Editing a nanobody against a DUF7344 protein

How does a binder hold a surface where small nonpolar side chains lie among charged ones? Burying alanine, valine and methionine takes a close fit, while burying aspartate or arginine takes a polar partner to replace water. Such a site, made largely of helices and loops, is found on the DUF7344 domain-containing protein of Natrarchaeobaculum sulfurireducens.

Target sequence, possibly a single domain: MESDSMTEHPIVDEDGLVRATCDLESLFRLLANDRRRQVAATLEAMADDCIDLEETLTAVATANGDSKADRDDWRVEFHHVHLPLFEDVGLMEYDEHTGTVRWYHCDVLTDVLSAVDADRSAVVR

Starting nanobody: EVQLVESGGGLVQAGGSLRLSCAASGSILTTLVAGWYRQAPGKQRVVVASILGATRRGYSNSVKGRFTISRDNAKNTVYLQMNSLKPEDTAVYYCWLLYNNTFLYWGQGTQVTVSS

Backbone model:
Amino acid sequence: MESDSMTEHPIVDEDGLVRATCDLESLFRLLANDRRRQVAATLEAMADDCIDLEETLTAVATANGDSKADRDDWRVEFHHVHLPLFEDVGLMEYDEHTGTVRWYHCDVLTDVLSAVDADRSAVVR
Amino acid sequence: EVQLVESGGGLVQAGGSLRLSCAASGSILTTLVAGWYRQAPGKQRVVVASILGATRRGYSNSVKGRFTISRDNAKNTVYLQMNSLKPEDTAVYYCWLLYNNTFLYWGQGTQVTVSS
């Protein structure tokens, strides 16, 4: 049996809203990176489903105090490393012609992000 | 650690207005996102309004034109002005803050009930 390279596919919920399937194991793997957690938390918190990717990446970079060079590196890293990971789990679809992402909301994402942040805060105790 | 307290909910007739407040115990100046979501019984949570960084407000299609999110950094408070309320807006409303160090905070919620 050849390996299954499945991308997570969005579903339509009972209210007619399109949402990501919330496979918990895939979410934990995706969220093992600090910058990916920041992007996921940001987009999940946004009311719009279609958001400019560059605005999102800039907001994350600014929040982290990135220099101009670091922001450029962040953009390159996101497009080459992180974006495919988000697409593979079904949380986003990128439109390179408009520079926008379609974000698919995932109900458990908030709870998972809180648990990860609590673990980091526990180290500070 | 930031604590959030939502207030301003209640019972209102369709077509009426309510203003929700979300008071934070700490500064909101460094939030990546400030937002509101709601959850009706038996339904999934829906983000209805958000502010990204300094400038980007967003609204779900179901509330666009009727709801307005705002923030008052001096009072560490985020607001949701809800106009032209409909019975379908009935839900528990929660505010949400994401800080630049990835801490996610939300409150205990405030009930909004819109009668016909």

All structures and binding changes here are a computational model's predictions, and none has been observed experimentally. Numbering is sequential along each chain, not by an antibody scheme. Every edit is in the binder, and each design is built from and compared with the current lead, initially the starting nanobody.

With p.Arg56Lys + p.Tyr59Pro + p.Phe103Leu, predicted affinity falls sharply. In the lead, CDR2's Arg56 only grazes the target, Tyr59 hydrogen-bonds through its backbone to target Asp48, and CDR3's Phe103 rests against target Ser121. Proline has no backbone NH to donate, but the model cannot place this design reliably, and no edit can be singled out.

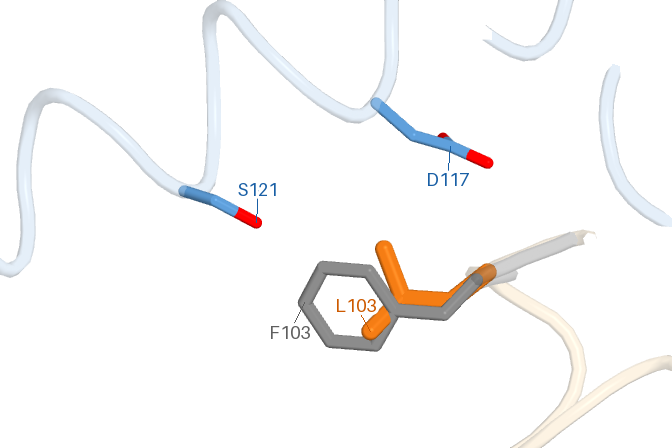
The p.Phe103Leu edit laid onto the earlier pose near target Asp117 and Ser121, with the old side chain gray, the new one orange and target residues blue. In every panel, a dashed line is a polar contact in that particular model; only those that persist from model to model count as bonds in the text.

The CDR2 edit p.Gly58Ser makes predicted binding weaker. Glycine hardly meets target Ala47 and Asp48, whereas serine hydrogen-bonds to the backbone of both. Meanwhile, binder Ser50 switches its backbone partner from target Ala47 to Ala45, so the new bonds may come at the cost of a neighbour's fit.

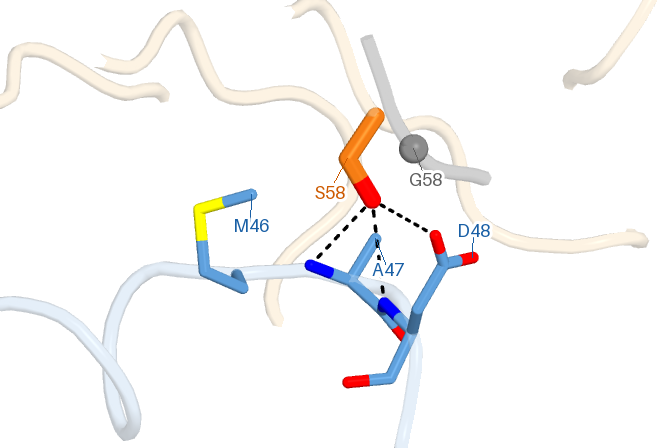
The p.Gly58Ser edit beside target Met46, Ala47 and Asp48.

A design with p.Ser50Ile is far less likely to bind, by the model. CDR2's Ser50 lies against target Met46 and hydrogen-bonds to the Ala47 backbone. Isoleucine adds bulk and removes the hydroxyl, and no dependable binding arrangement emerges.

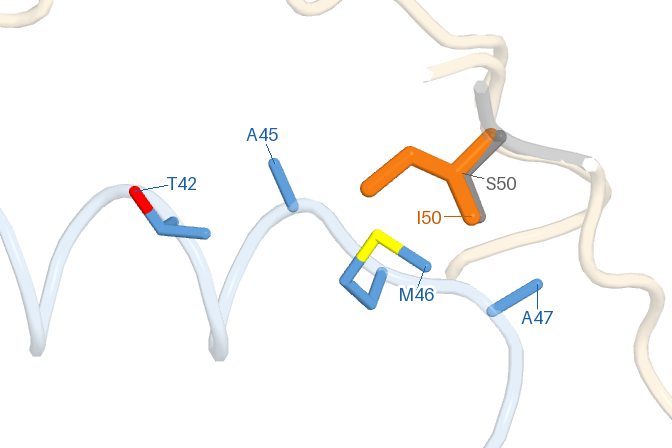
The p.Ser50Ile edit laid onto the earlier pose near target Met46 and Ala47.

For p.Ser50Val + p.Tyr59Trp + p.Thr102His, predicted binding is much weaker. Valine cannot supply Ser50's hydrogen bond, while larger rings replace Tyr59 and CDR3's Thr102, which only brushes target Gln38, Asp117 and nearby residues. The complex is too uncertain to separate these effects.

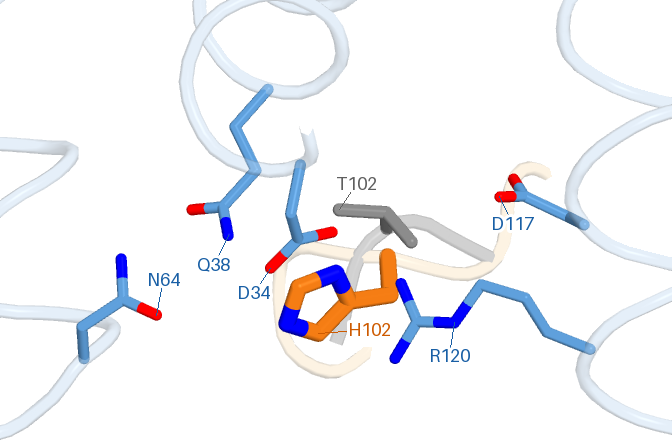
The p.Thr102His edit laid onto the earlier pose near target Gln38, Asp117 and Arg120.

Combining p.Leu98Ser + p.Asn101Glu + p.Thr102Arg in CDR3 lowers predicted affinity greatly. Serine gives up the nonpolar bulk that Leu98 sets against target Ala41, and charges replace Asn101, which has no steady partner, and the lightly engaged Thr102. Either change could matter, but no trustworthy placement shows which does.

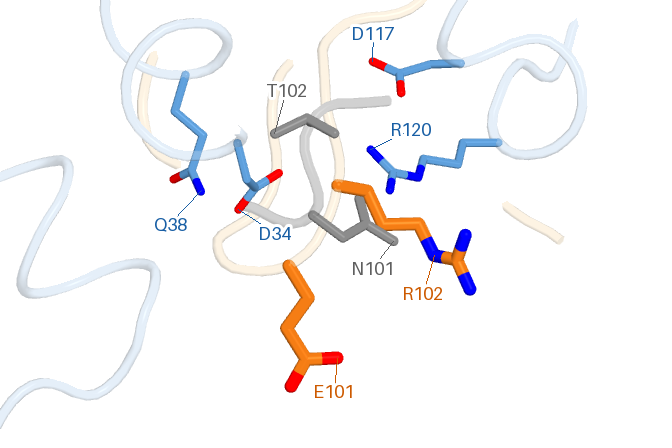
The p.Asn101Glu + p.Thr102Arg edits near target Asp34, Gln38, Asp117 and Arg120.

With p.Ser50Asn, predicted affinity drops steeply. Asparagine can still donate a hydrogen bond, yet the model finds no secure fit. Polarity alone therefore seems insufficient beside the backbone of target Ala47.

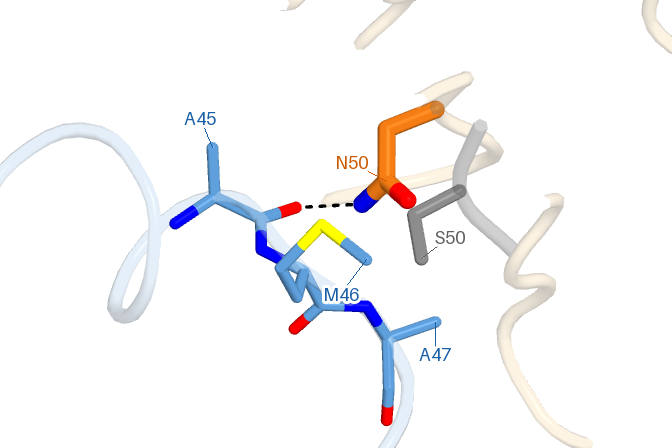
The p.Ser50Asn edit beside target Ala45, Met46 and Ala47.

The set p.Ser50Ala + p.Arg57His + p.Leu104Asn leaves the binder much less likely to bind, by the model, and its position unresolved. Alanine is small but lacks Ser50's hydroxyl. CDR2's Arg57 merely skims target Asp48, while CDR3's Leu104 makes a nonpolar contact with target Leu113 that asparagine would suit poorly. The hydroxyl is thus only one suspect.

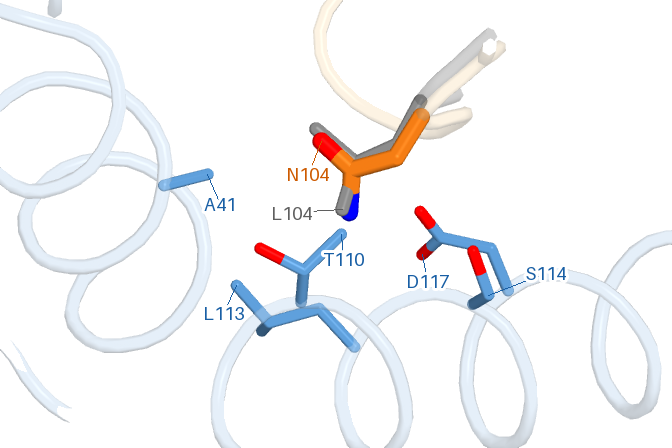
The p.Leu104Asn edit laid onto the earlier pose near target Leu113, Ser114 and Asp117.

Predicted binding under p.Ser50Gln is far weaker. Glutamine's polar group sits farther out than serine's and may overshoot the target Ala47 backbone, although there is no credible complex in which to check.

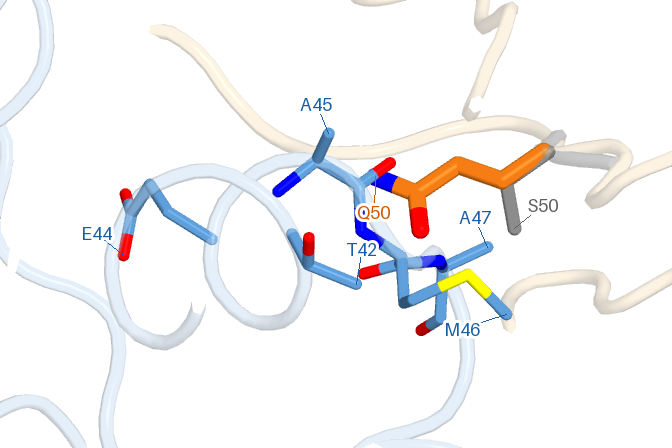
The p.Ser50Gln edit laid onto the earlier pose near target Ala45, Met46 and Ala47.

Introducing p.Gly58Pro brings a large fall in predicted affinity, with no settled placement. Gly58 has little contact with target Ala47 and Asp48 to lose, so the cost plausibly comes from restricting CDR2's backbone or crowding that target loop.

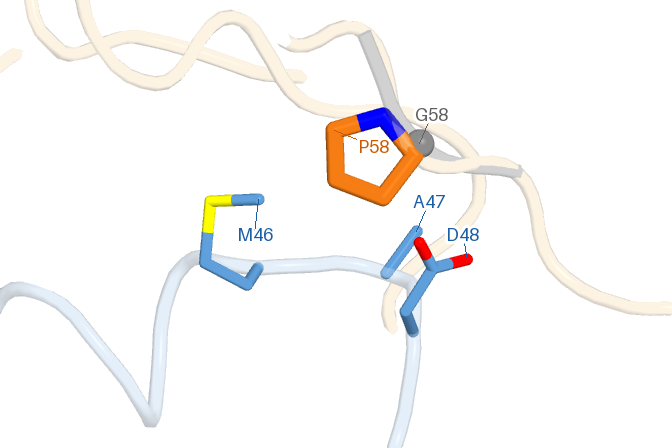
The p.Gly58Pro edit laid onto the earlier pose near target Met46, Ala47 and Asp48.

With p.Ser50Asp + p.Tyr59Glu + p.Phe103Trp, the design is far less likely to bind, by the model. Aspartate normally cannot donate Ser50's hydrogen bond, glutamate brings like charge toward target Asp48, and tryptophan enlarges the ring beside target Ser121. These remain possible causes, since the binder's position is unclear.

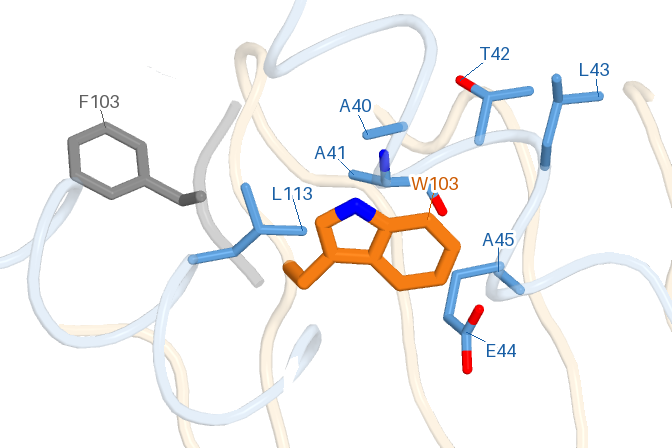
The p.Phe103Trp edit laid onto the earlier pose near target Ala41, Ala45 and Leu113.

The combination p.Val33Phe + p.Tyr59Asp + p.Asn100Pro greatly weakens predicted binding. CDR1's Val33 nestles against target Thr42, Ala45 and Met46, where a ring may not fit. Aspartate puts an acid near target Asp48, and proline stiffens CDR3 where Asn100 grazes target Gln38, Ala63 and Asn64. No reliable complex distinguishes these explanations.

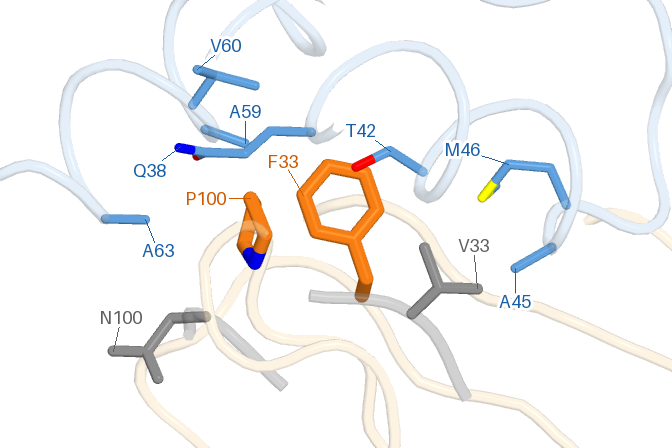
The p.Val33Phe + p.Asn100Pro edits near target Gln38, Thr42, Met46 and Ala63.

For p.Ser50Phe, predicted affinity falls a long way, and the model cannot seat the binder convincingly. Isoleucine, asparagine, glutamine and phenylalanine each fare badly here as lone edits, suggesting that the space by target Met46 and Ala47 calls for serine's small size, its hydroxyl, or both.

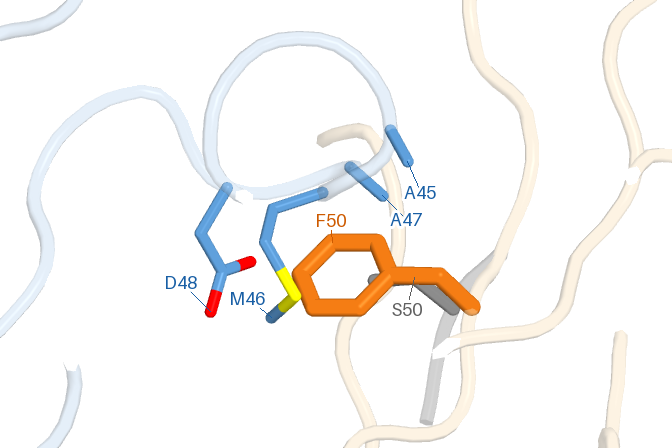
The p.Ser50Phe edit laid onto the earlier pose near target Met46, Ala47 and Asp48.

With p.Asn101Ser, predicted affinity rises. Where asparagine has no lasting contact, serine touches target Arg37 and hydrogen-bonds to Asp117, a natural partner for a hydroxyl. The whole binder also shifts, so the benefit may extend beyond that bond. This design becomes the current lead.

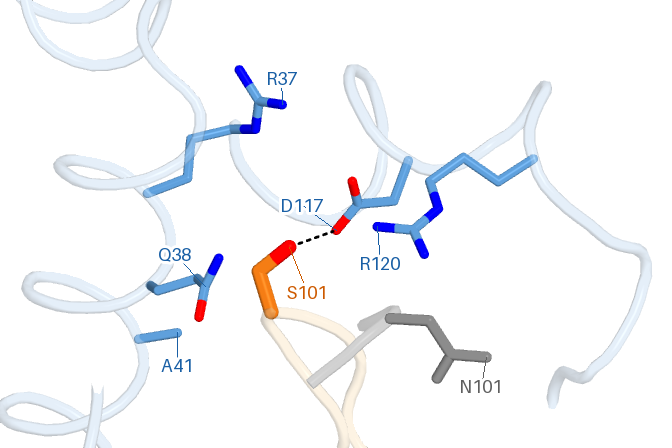
The p.Asn101Ser edit near target Arg37 and Asp117, with the old binder laid onto the new pose.

On this lead, p.Gly58Ser gives weaker predicted binding. Serine, like glycine, now only skims target Met46, Ala47 and Asp48, while binder Thr102 loses a hydrogen bond to target Asp117. A small disturbance in CDR2 may therefore reach CDR3.

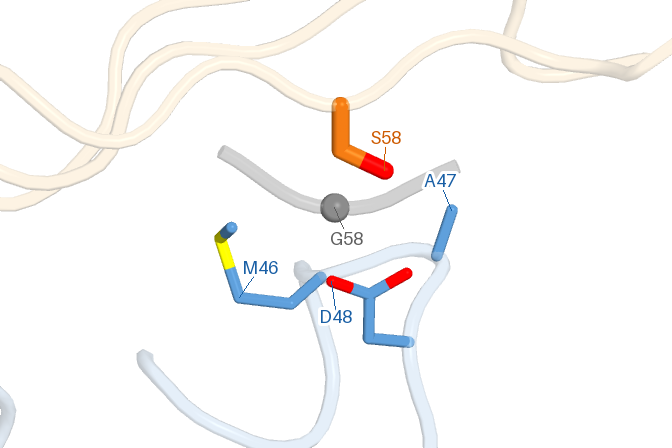
The p.Gly58Ser edit near target Met46, Ala47 and Asp48.

Together, p.Arg56Thr + p.Gly58Ser + p.Leu104Ser make predicted binding stronger. In the shifted lead, Arg56 forms salt bridges with target Asp48 and Glu55, hydrogen-bonds to the Cys50 backbone and lies along Met46 and Ile51; threonine keeps only faint contact. Ser58 now settles against target Ala47 and Asp48. Position 104 trades contact with target Val123 for backbone and side-chain hydrogen bonds to Asp117. Elsewhere, binder Asn100 gains a hydrogen bond to target Asn64, and binder Leu32 leaves target Ala59.

The new contacts apparently outweigh the lost salt bridges, but no single edit can take the credit, and Ser58's value may depend on its companions. All three carry forward with Ser101 as the current lead.

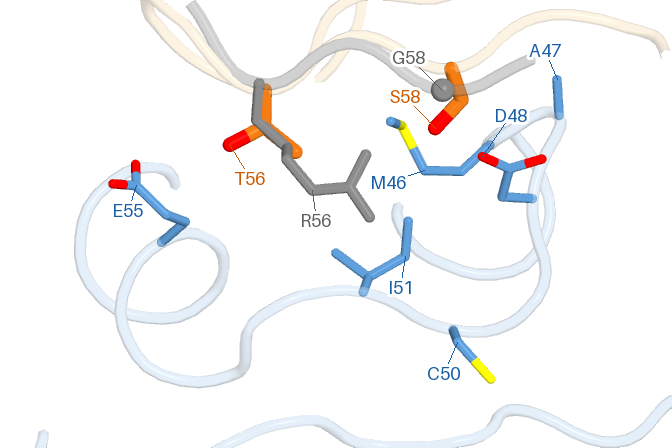
The p.Arg56Thr + p.Gly58Ser edits near target Ala47, Asp48, Ile51 and Glu55.

With p.Leu98Ile + p.Asn100Asp + p.Ser104Asp, predicted affinity falls heavily. Isoleucine loosens the contact with target Ala41. Asp100 bonds to target Gln38 and forms a salt bridge with Arg120, but gives up asparagine's bonds to Ala63 and Asn64 and approaches the like-charged Asp117. Asp104 loses both of serine's bonds to that same target aspartate. The binder shifts, and although Ser101 regains its contacts with target Arg37 and Asp117, binder Ser58 and Thr102 lose contacts. Charge repulsion is a plausible contributor, though not an isolated one.

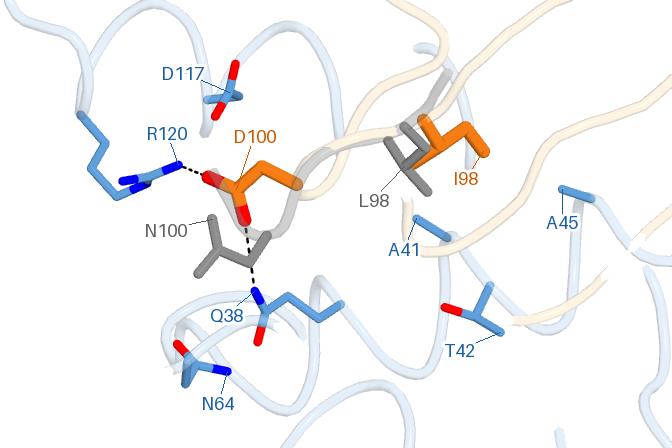
The p.Asn100Asp + p.Leu98Ile edits near target Gln38, Ala41, Asp117 and Arg120.

The edit p.Ser104His leaves the design less likely to bind, by the model. Histidine leans on target Val123, as leucine does, and forfeits both hydrogen bonds to Asp117. This lone edit suggests that the bonds are worth more here than the added bulk.

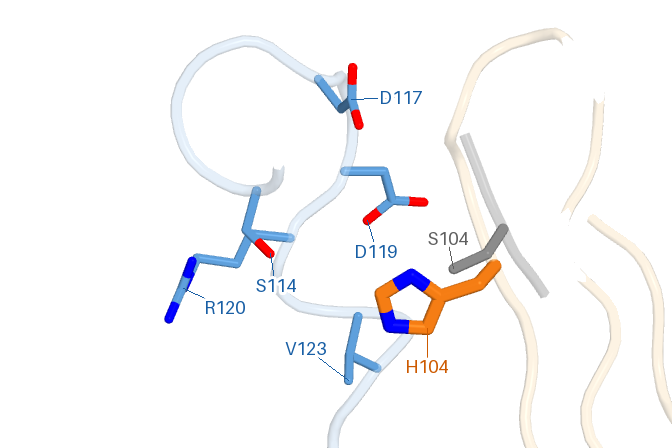
The p.Ser104His edit near target Asp117 and Val123.

The best design overall carries p.Arg56Thr + p.Gly58Ser + p.Asn101Ser + p.Leu104Ser. Its predicted binding is far stronger than the starting nanobody's, and its interface is modelled confidently, although Ser101 is no longer among the main contacts.

Final sequence: EVQLVESGGGLVQAGGSLRLSCAASGSILTTLVAGWYRQAPGKQRVVVASILGATTRSYSNSVKGRFTISRDNAKNTVYLQMNSLKPEDTAVYYCWLLYNSTFSYWGQGTQVTVSS

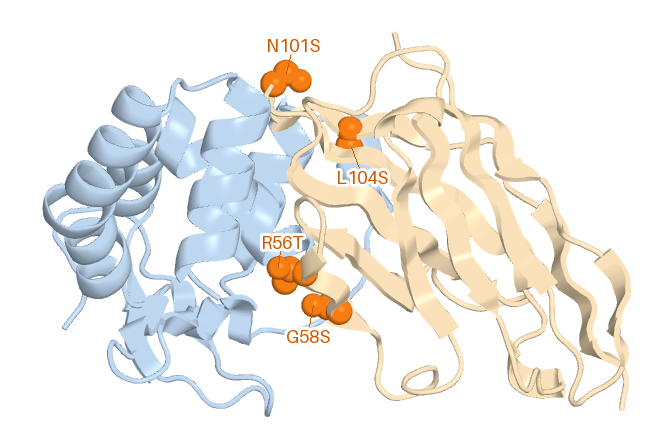
The final complex, with the target pale blue, the binder pale orange and side chains that differ from the start as orange spheres.

The predictions favor a nonpolar centre, with binder Leu32, Val33, Leu52, Trp96 and Leu98 covering the target around Ala41, Thr42, Ala45, Met46 and Val60. Framework Tyr37, Val47 and Trp106 hold the target's tail around Val123 and Val124, and framework Lys64 pairs with target Asp48, though most of these supporting positions are untested. Small, neutral hydrogen-bonding side chains suit the edges: binder Ser50 at the target Ala47 backbone, Ser104 at target Asp117, Asn100 at target Ala63 and Asn64, and serine over asparagine at binder position 101. The predictions argue against replacing Ser50, against proline or a lone serine edit at binder position 58, against histidine at 104 and, more tentatively, against acidic side chains facing target Asp117.